The target is the UPF0102 protein HBZC1_16330 from Campylobacterales, or possibly one domain of it. The site combines a hydrophobic patch with two loops that carry acidic residues, and the binder is a 122-residue nanobody.

Target sequence: MSYAKGFLAEEIACAFLSAQGCVILARNFCCRYGEIDIIALKEEVLHFVEVKSRTHAEPLYAITPAKLGKIHQSIQVFLQENPMPYDFCIDALVIRGALGRHTLEWLENIGF

Starting nanobody: EVQLVESGGGLVQPGGSLTLSCAASGFTVSSAAMAWYRQAPGKKRELVAGITTRGRIRYADSVKGRFTISRDNAKNSVYLQMNSLRAEDTAVYYCAAFFIRYGPSLSDLFYWGQGTLVTVSS

Predicted starting complex, target first:
Amino acid sequence: MSYAKGFLAEEIACAFLSAQGCVILARNFCCRYGEIDIIALKEEVLHFVEVKSRTHAEPLYAITPAKLGKIHQSIQVFLQENPMPYDFCIDALVIRGALGRHTLEWLENIGF
Amino acid sequence: EVQLVESGGGLVQPGGSLTLSCAASGFTVSSAAMAWYRQAPGKKRELVAGITTRGRIRYADSVKGRFTISRDNAKNSVYLQMNSLRAEDTAVYYCAAFFIRYGPSLSDLFYWGQGTLVTVSS
């Protein structure tokens, strides 16, 4: 199964997060340690969101300690460049299936 | 026009106290997250204290218990009360506003004051 033309996993994720009350601050932030797919602000908390595309049958991907470490390093680079007076958390947004039949699961605060 | 004007900096002895003020114009201080930042020579600008539109307050670990941020909506101003000052608090202190709004560019969300120098020495 494939996504319909005009919708990408990131576009679906941003639309969902916006519908949940987020303000999208940045997309695809890159630095020497890695990438952050979406940076959003909701209720004065910064959400650093990793977007994952999965088939319906795949188990939920767990973030390894090594991957989490790279995400934290990337967050520190972002905050050094954009110092903001907010707490933050690391989220996953899992998208399963094709457009019109996809499901979304927003897993907040998975990096403590 | 959005403007932030800091005042209250100066020379102070270790252990002393100082109050910084930030007068805002062009917006109401309750409509933005307001913060104090500082930059010492040769160092990156760092967050000292912040107060959000909902009143959540954050402090850098190095200043917790010594500094207090407050907001006065009637005077459209933000304050930083600095007590038990130390030599390492010497820096240029900046008032900043961060607007939570729909927009395409992150750089458009920040406004900075000119800064006020605080020198802590005997």

All structures and shifts in binding are computational predictions, and none has been checked by experiment. Numbering is sequential along each chain and follows no antibody scheme.

In the starting model, CDR3 covers target V23, L25, L41, F78 and M84, while CDR2 meets target E43, E44 and D87. CDR1 and the framework lie against target P83, P85 and Y86. Every substitution is in the nanobody, and each mutant is compared with its parent, the best design so far.

## Mutant 1: G50L and F110Y

G50 in CDR2 grazes target P85, and F110 in CDR3 rests against target N82 and M84. With G50L and F110Y, predicted binding is weaker, and the parent stays. No reliable pose emerges; leucine may crowd P85, but either substitution could be responsible.

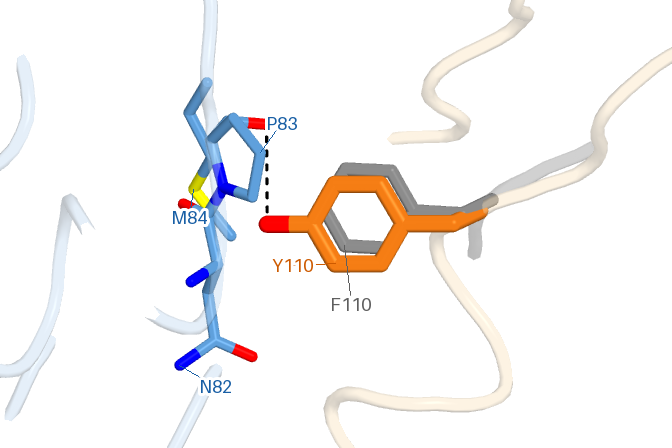
F110Y beside target N82, P83 and M84, with the old side chain gray, the new one orange and target residues blue. Each close-up shows one of several predicted models, with close polar atoms joined by dashes; the text goes by what most predictions agree on, which may be fewer bonds.

## Mutant 2: L106I

L106I moves the branch point of a CDR3 side chain that contacts target L25, F78 and N82. Predicted binding is essentially unchanged, so leucine is retained. The pose is uncertain, though equal size and similar hydrophobicity may explain the tolerance.

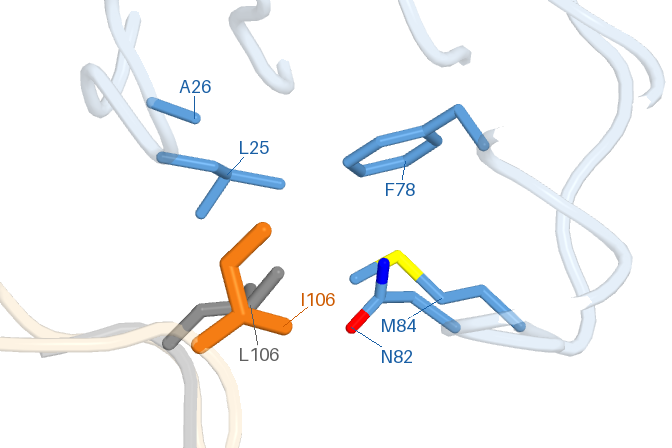
L106I among target L25, F78, N82 and M84.

## Mutant 3: T52S and L106I

T52S removes a methyl group from a CDR2 residue that hydrogen-bonds to target E44 and touches Y86. L106I accompanies it, at the contact with target L25, F78 and N82. The pair is predicted to impair binding and is dropped. The new contacts are unresolved, but since L106I alone is neutral, the lost methyl is the likelier cause.

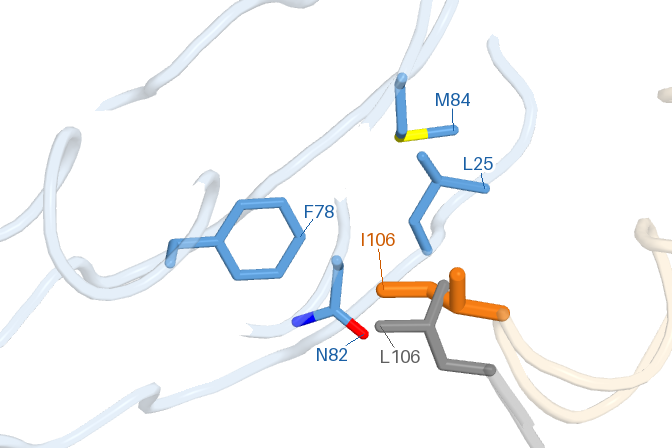
L106I with target L25, F78, N82 and M84.

## Mutant 4: F98G and L106P

In CDR3, F98G deletes a ring lying against target M84 and Y86, and L106P replaces the leucine beside target L25, F78 and N82. This mutant is expected to be a weaker binder and is set aside. It has no dependable pose; lost nonpolar surface and altered loop shape are both plausible causes.

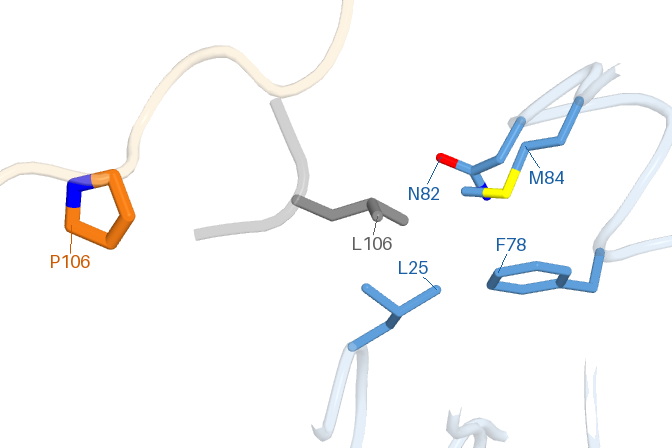
L106P laid onto the parent's pose, near target L25, F78, N82 and M84.

## Mutant 5: L106F

L106F puts an aromatic ring where leucine meets target L25, F78 and N82. It is predicted to diminish binding and is not kept. The ring cannot be placed with confidence, but may be too bulky for this patch.

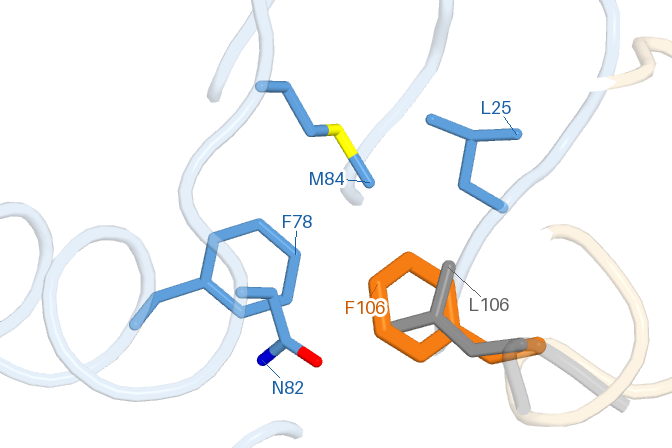
L106F beside target L25, F78, N82 and M84.

## Mutant 6: R54K and R58Y

In CDR2, R54 lies along target E43 and E44, with a backbone hydrogen bond to E44, and R58 forms a salt bridge with target D87. Predicted binding is weaker after R54K and R58Y, so neither is adopted. The pose is uncertain. Losing the positive charge near D87 is a plausible cost, although R54K may contribute.

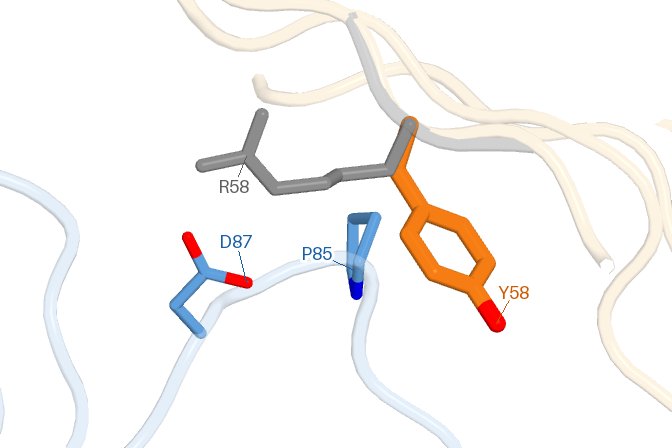
R58Y laid onto the parent's pose, near target P85 and D87.

## Mutant 7: T52S and R54K

T52S and R54K alter two CDR2 residues that both contact and hydrogen-bond to target E44. Together they are predicted to impair binding, and the parent stands. Hydroxyl and charge survive, which suggests that side-chain shape matters here, though no reliable pose shows how.

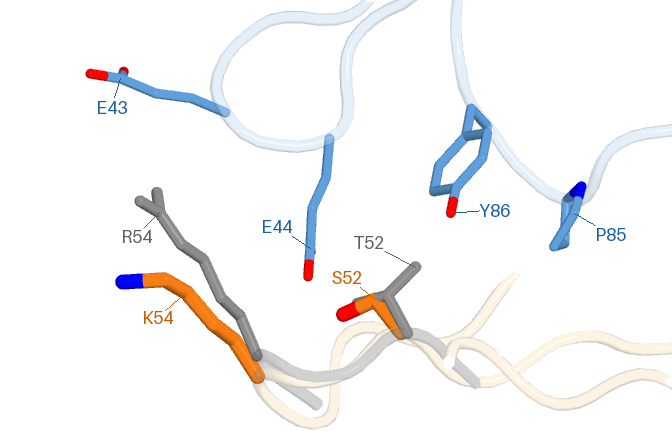
T52S and R54K laid onto the parent's pose, near target E43, E44 and Y86.

## Mutant 8: A33M and F110Y

A33M lengthens a CDR1 residue touching target Y86, while F110Y adds a hydroxyl to the ring against target N82 and M84. A weaker binder is expected, and both are discarded. The contacts are unresolved. Methionine may lack room, or the hydroxyl may be costly to bury.

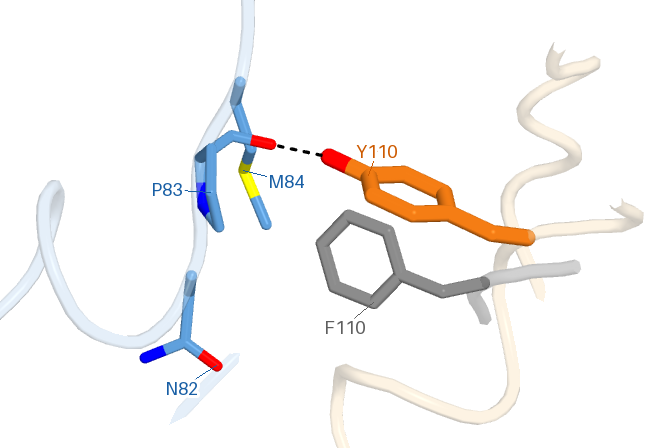
F110Y next to target N82, P83 and M84.

## Mutant 9: A33V and I100Y

A33V enlarges the alanine against target Y86, and I100Y replaces a CDR3 isoleucine resting on target V23 and L41. The combination is predicted to diminish binding and is not carried forward. Crowding at either position is possible, but there is no trustworthy pose to distinguish them.

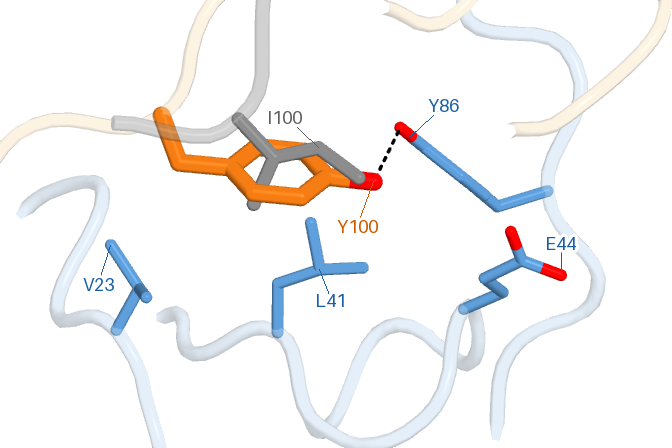
I100Y among target V23, L41, E44 and Y86.

## Mutant 10: L106V

L106V shortens the side chain facing target L25, F78 and N82. Predicted binding is weaker, so leucine stays. Although the pose is uncertain, valine may be too short; with the phenylalanine and isoleucine results, this suggests a narrow size preference.

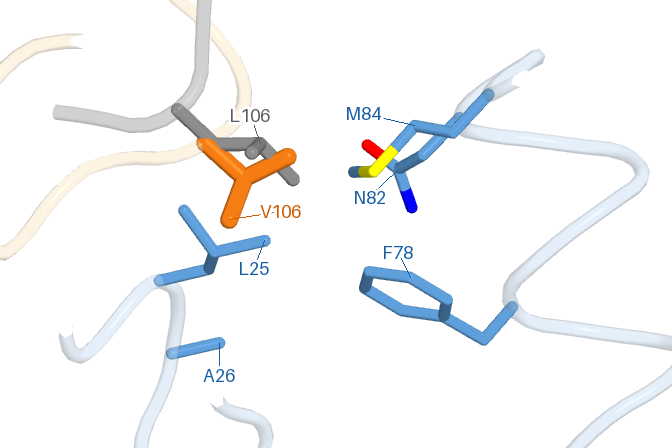
L106V beside target L25, F78, N82 and M84.

## Mutant 11: R58K and P104S

R58K changes the salt-bridge partner of target D87, and P104S replaces a CDR3 proline with no persistent target contact. The pair is predicted to improve binding, and this mutant becomes the parent. K58 keeps the salt bridge, and S104 likewise makes no lasting contact. These contacts do not explain the gain, which could come from either substitution.

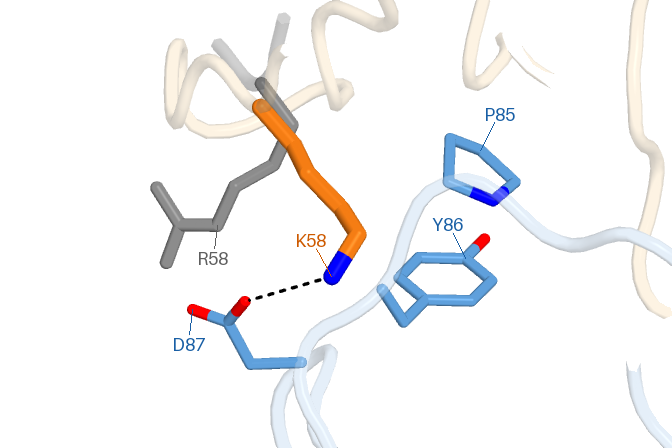
R58K with target P85, Y86 and D87.

## Mutant 12: L106I

L106I is now made in the parent carrying K58 and S104, where leucine still meets target L25, F78 and N82. Predicted binding is about the same, and the parent is retained. Isoleucine keeps those partners and also reaches target M84, apparently to little effect.

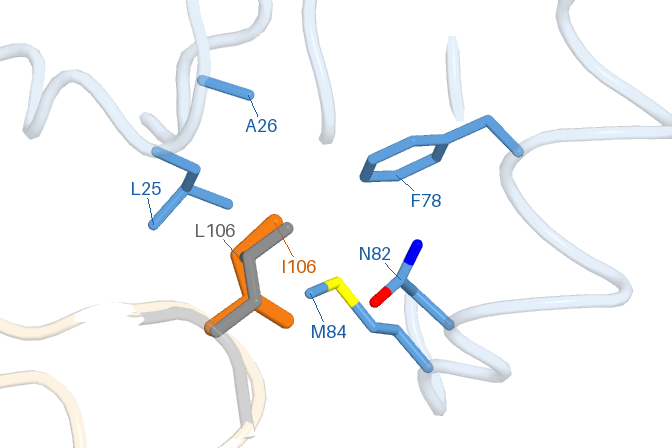
L106I near target L25, F78, N82 and M84.

## Mutant 13: T52H and F110W

T52H replaces the threonine that hydrogen-bonds to target E44 and touches Y86, and F110W enlarges the ring against target M84. Predicted binding is far weaker, and both are rejected. No credible pose is found. Both new side chains are larger, so a clash at either site is a reasonable inference.

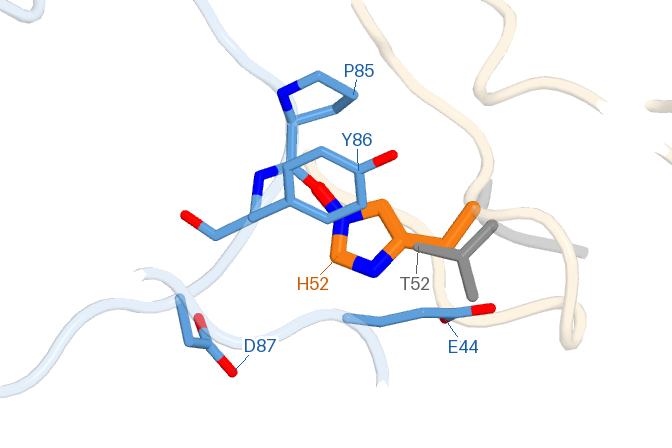
T52H among target E44, P85, Y86 and D87.

## Mutant 14: I100P and L106I

I100P alters the CDR3 contact with target V23 and L41, and L106I the contact with target L25, F78 and N82. The mutant is expected to be a stronger binder and becomes the parent. P100 touches L41 but leaves V23, while I106 keeps leucine's partners and adds target M84. Because L106I alone is neutral in the same parent, the gain probably depends on proline, which may stiffen the loop in a suitable shape, alone or together with I106.

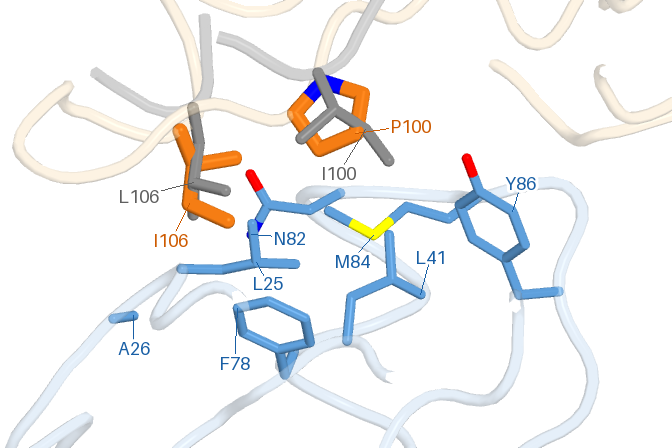
I100P and L106I with target L25, L41, F78, N82 and M84.

## Mutant 15: F98L

F98L exchanges the CDR3 ring against target M84 and Y86 for a smaller aliphatic group. It is predicted to boost binding and is carried forward. L98 contacts target P85 and Y86. Elsewhere, binder T53 settles against target E44, binder K58 hydrogen-bonds to the backbone of target Y86, and binder L109 reaches target L25. Binder T52 and R54 lose their hydrogen bonds to E44, and T52 leaves Y86. The smaller side chain may let the whole interface reseat.

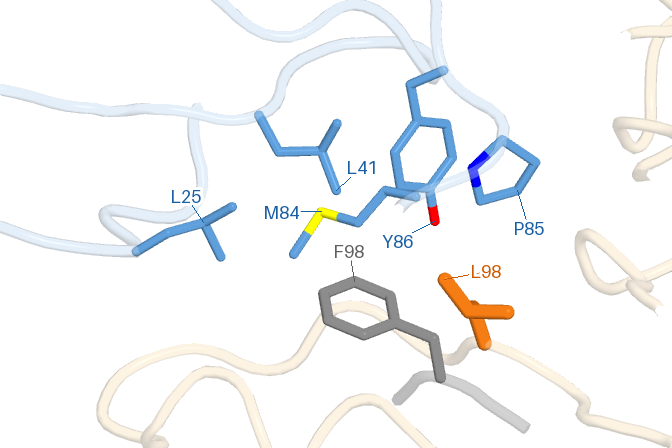
F98L among target L25, L41, M84, P85 and Y86.

## Mutant 16: R56H and R101S

In this parent, R56 in CDR2 forms a salt bridge with target D87, and R101 in CDR3 only brushes target V23. R56H and R101S leave predicted binding little changed, so the parent remains. H56 hydrogen-bonds to D87, perhaps compensating for the salt bridge, and S101 stays in marginal contact with V23.

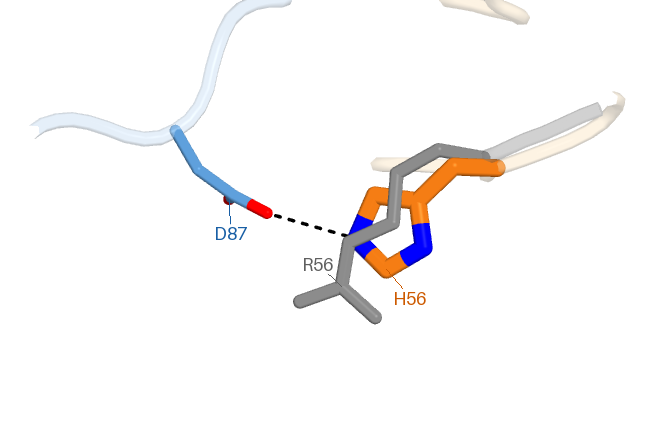
R56H beside target D87.

## The resulting design and the target's preferences

The best design is mutant 15, which carries R58K, F98L, I100P, P104S and L106I. Its predicted binding is far stronger than that of the starting nanobody, and its interface is modelled with moderate confidence.

Final nanobody: EVQLVESGGGLVQPGGSLTLSCAASGFTVSSAAMAWYRQAPGKKRELVAGITTRGRIKYADSVKGRFTISRDNAKNSVYLQMNSLRAEDTAVYYCAALFPRYGSSISDLFYWGQGTLVTVSS

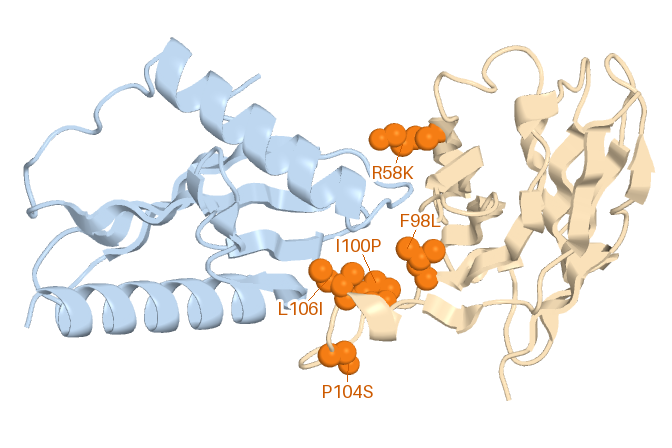
The final complex, with the target pale blue, the binder pale orange and side chains that differ from the start as orange spheres.

The predictions favor modestly sized nonpolar side chains in CDR3: leucine at 98 against target P85 and Y86, proline at 100 against target L41 and, in the final model, V23, and leucine or isoleucine at 106 against target L25 and F78. Binder Y102 and L109 extend this surface, while framework Y37 and L47 hold target P83 and P85; none of these four is varied.

The acidic loops suit polar CDR2 partners. Binder T52 and T53 meet target E44, and K58 hydrogen-bonds to the backbone of target Y86. Target D87 appears to favor a cation or hydrogen-bond donor, supplied in the final model by binder R56.

The clearest substitutions to avoid are phenylalanine and valine at binder position 106. On evidence from paired substitutions only, the predictions also disfavor replacing binder T52, adding bulk at 33, 50, 100 or 110, and placing tyrosine at 58, glycine at 98 or proline at 106.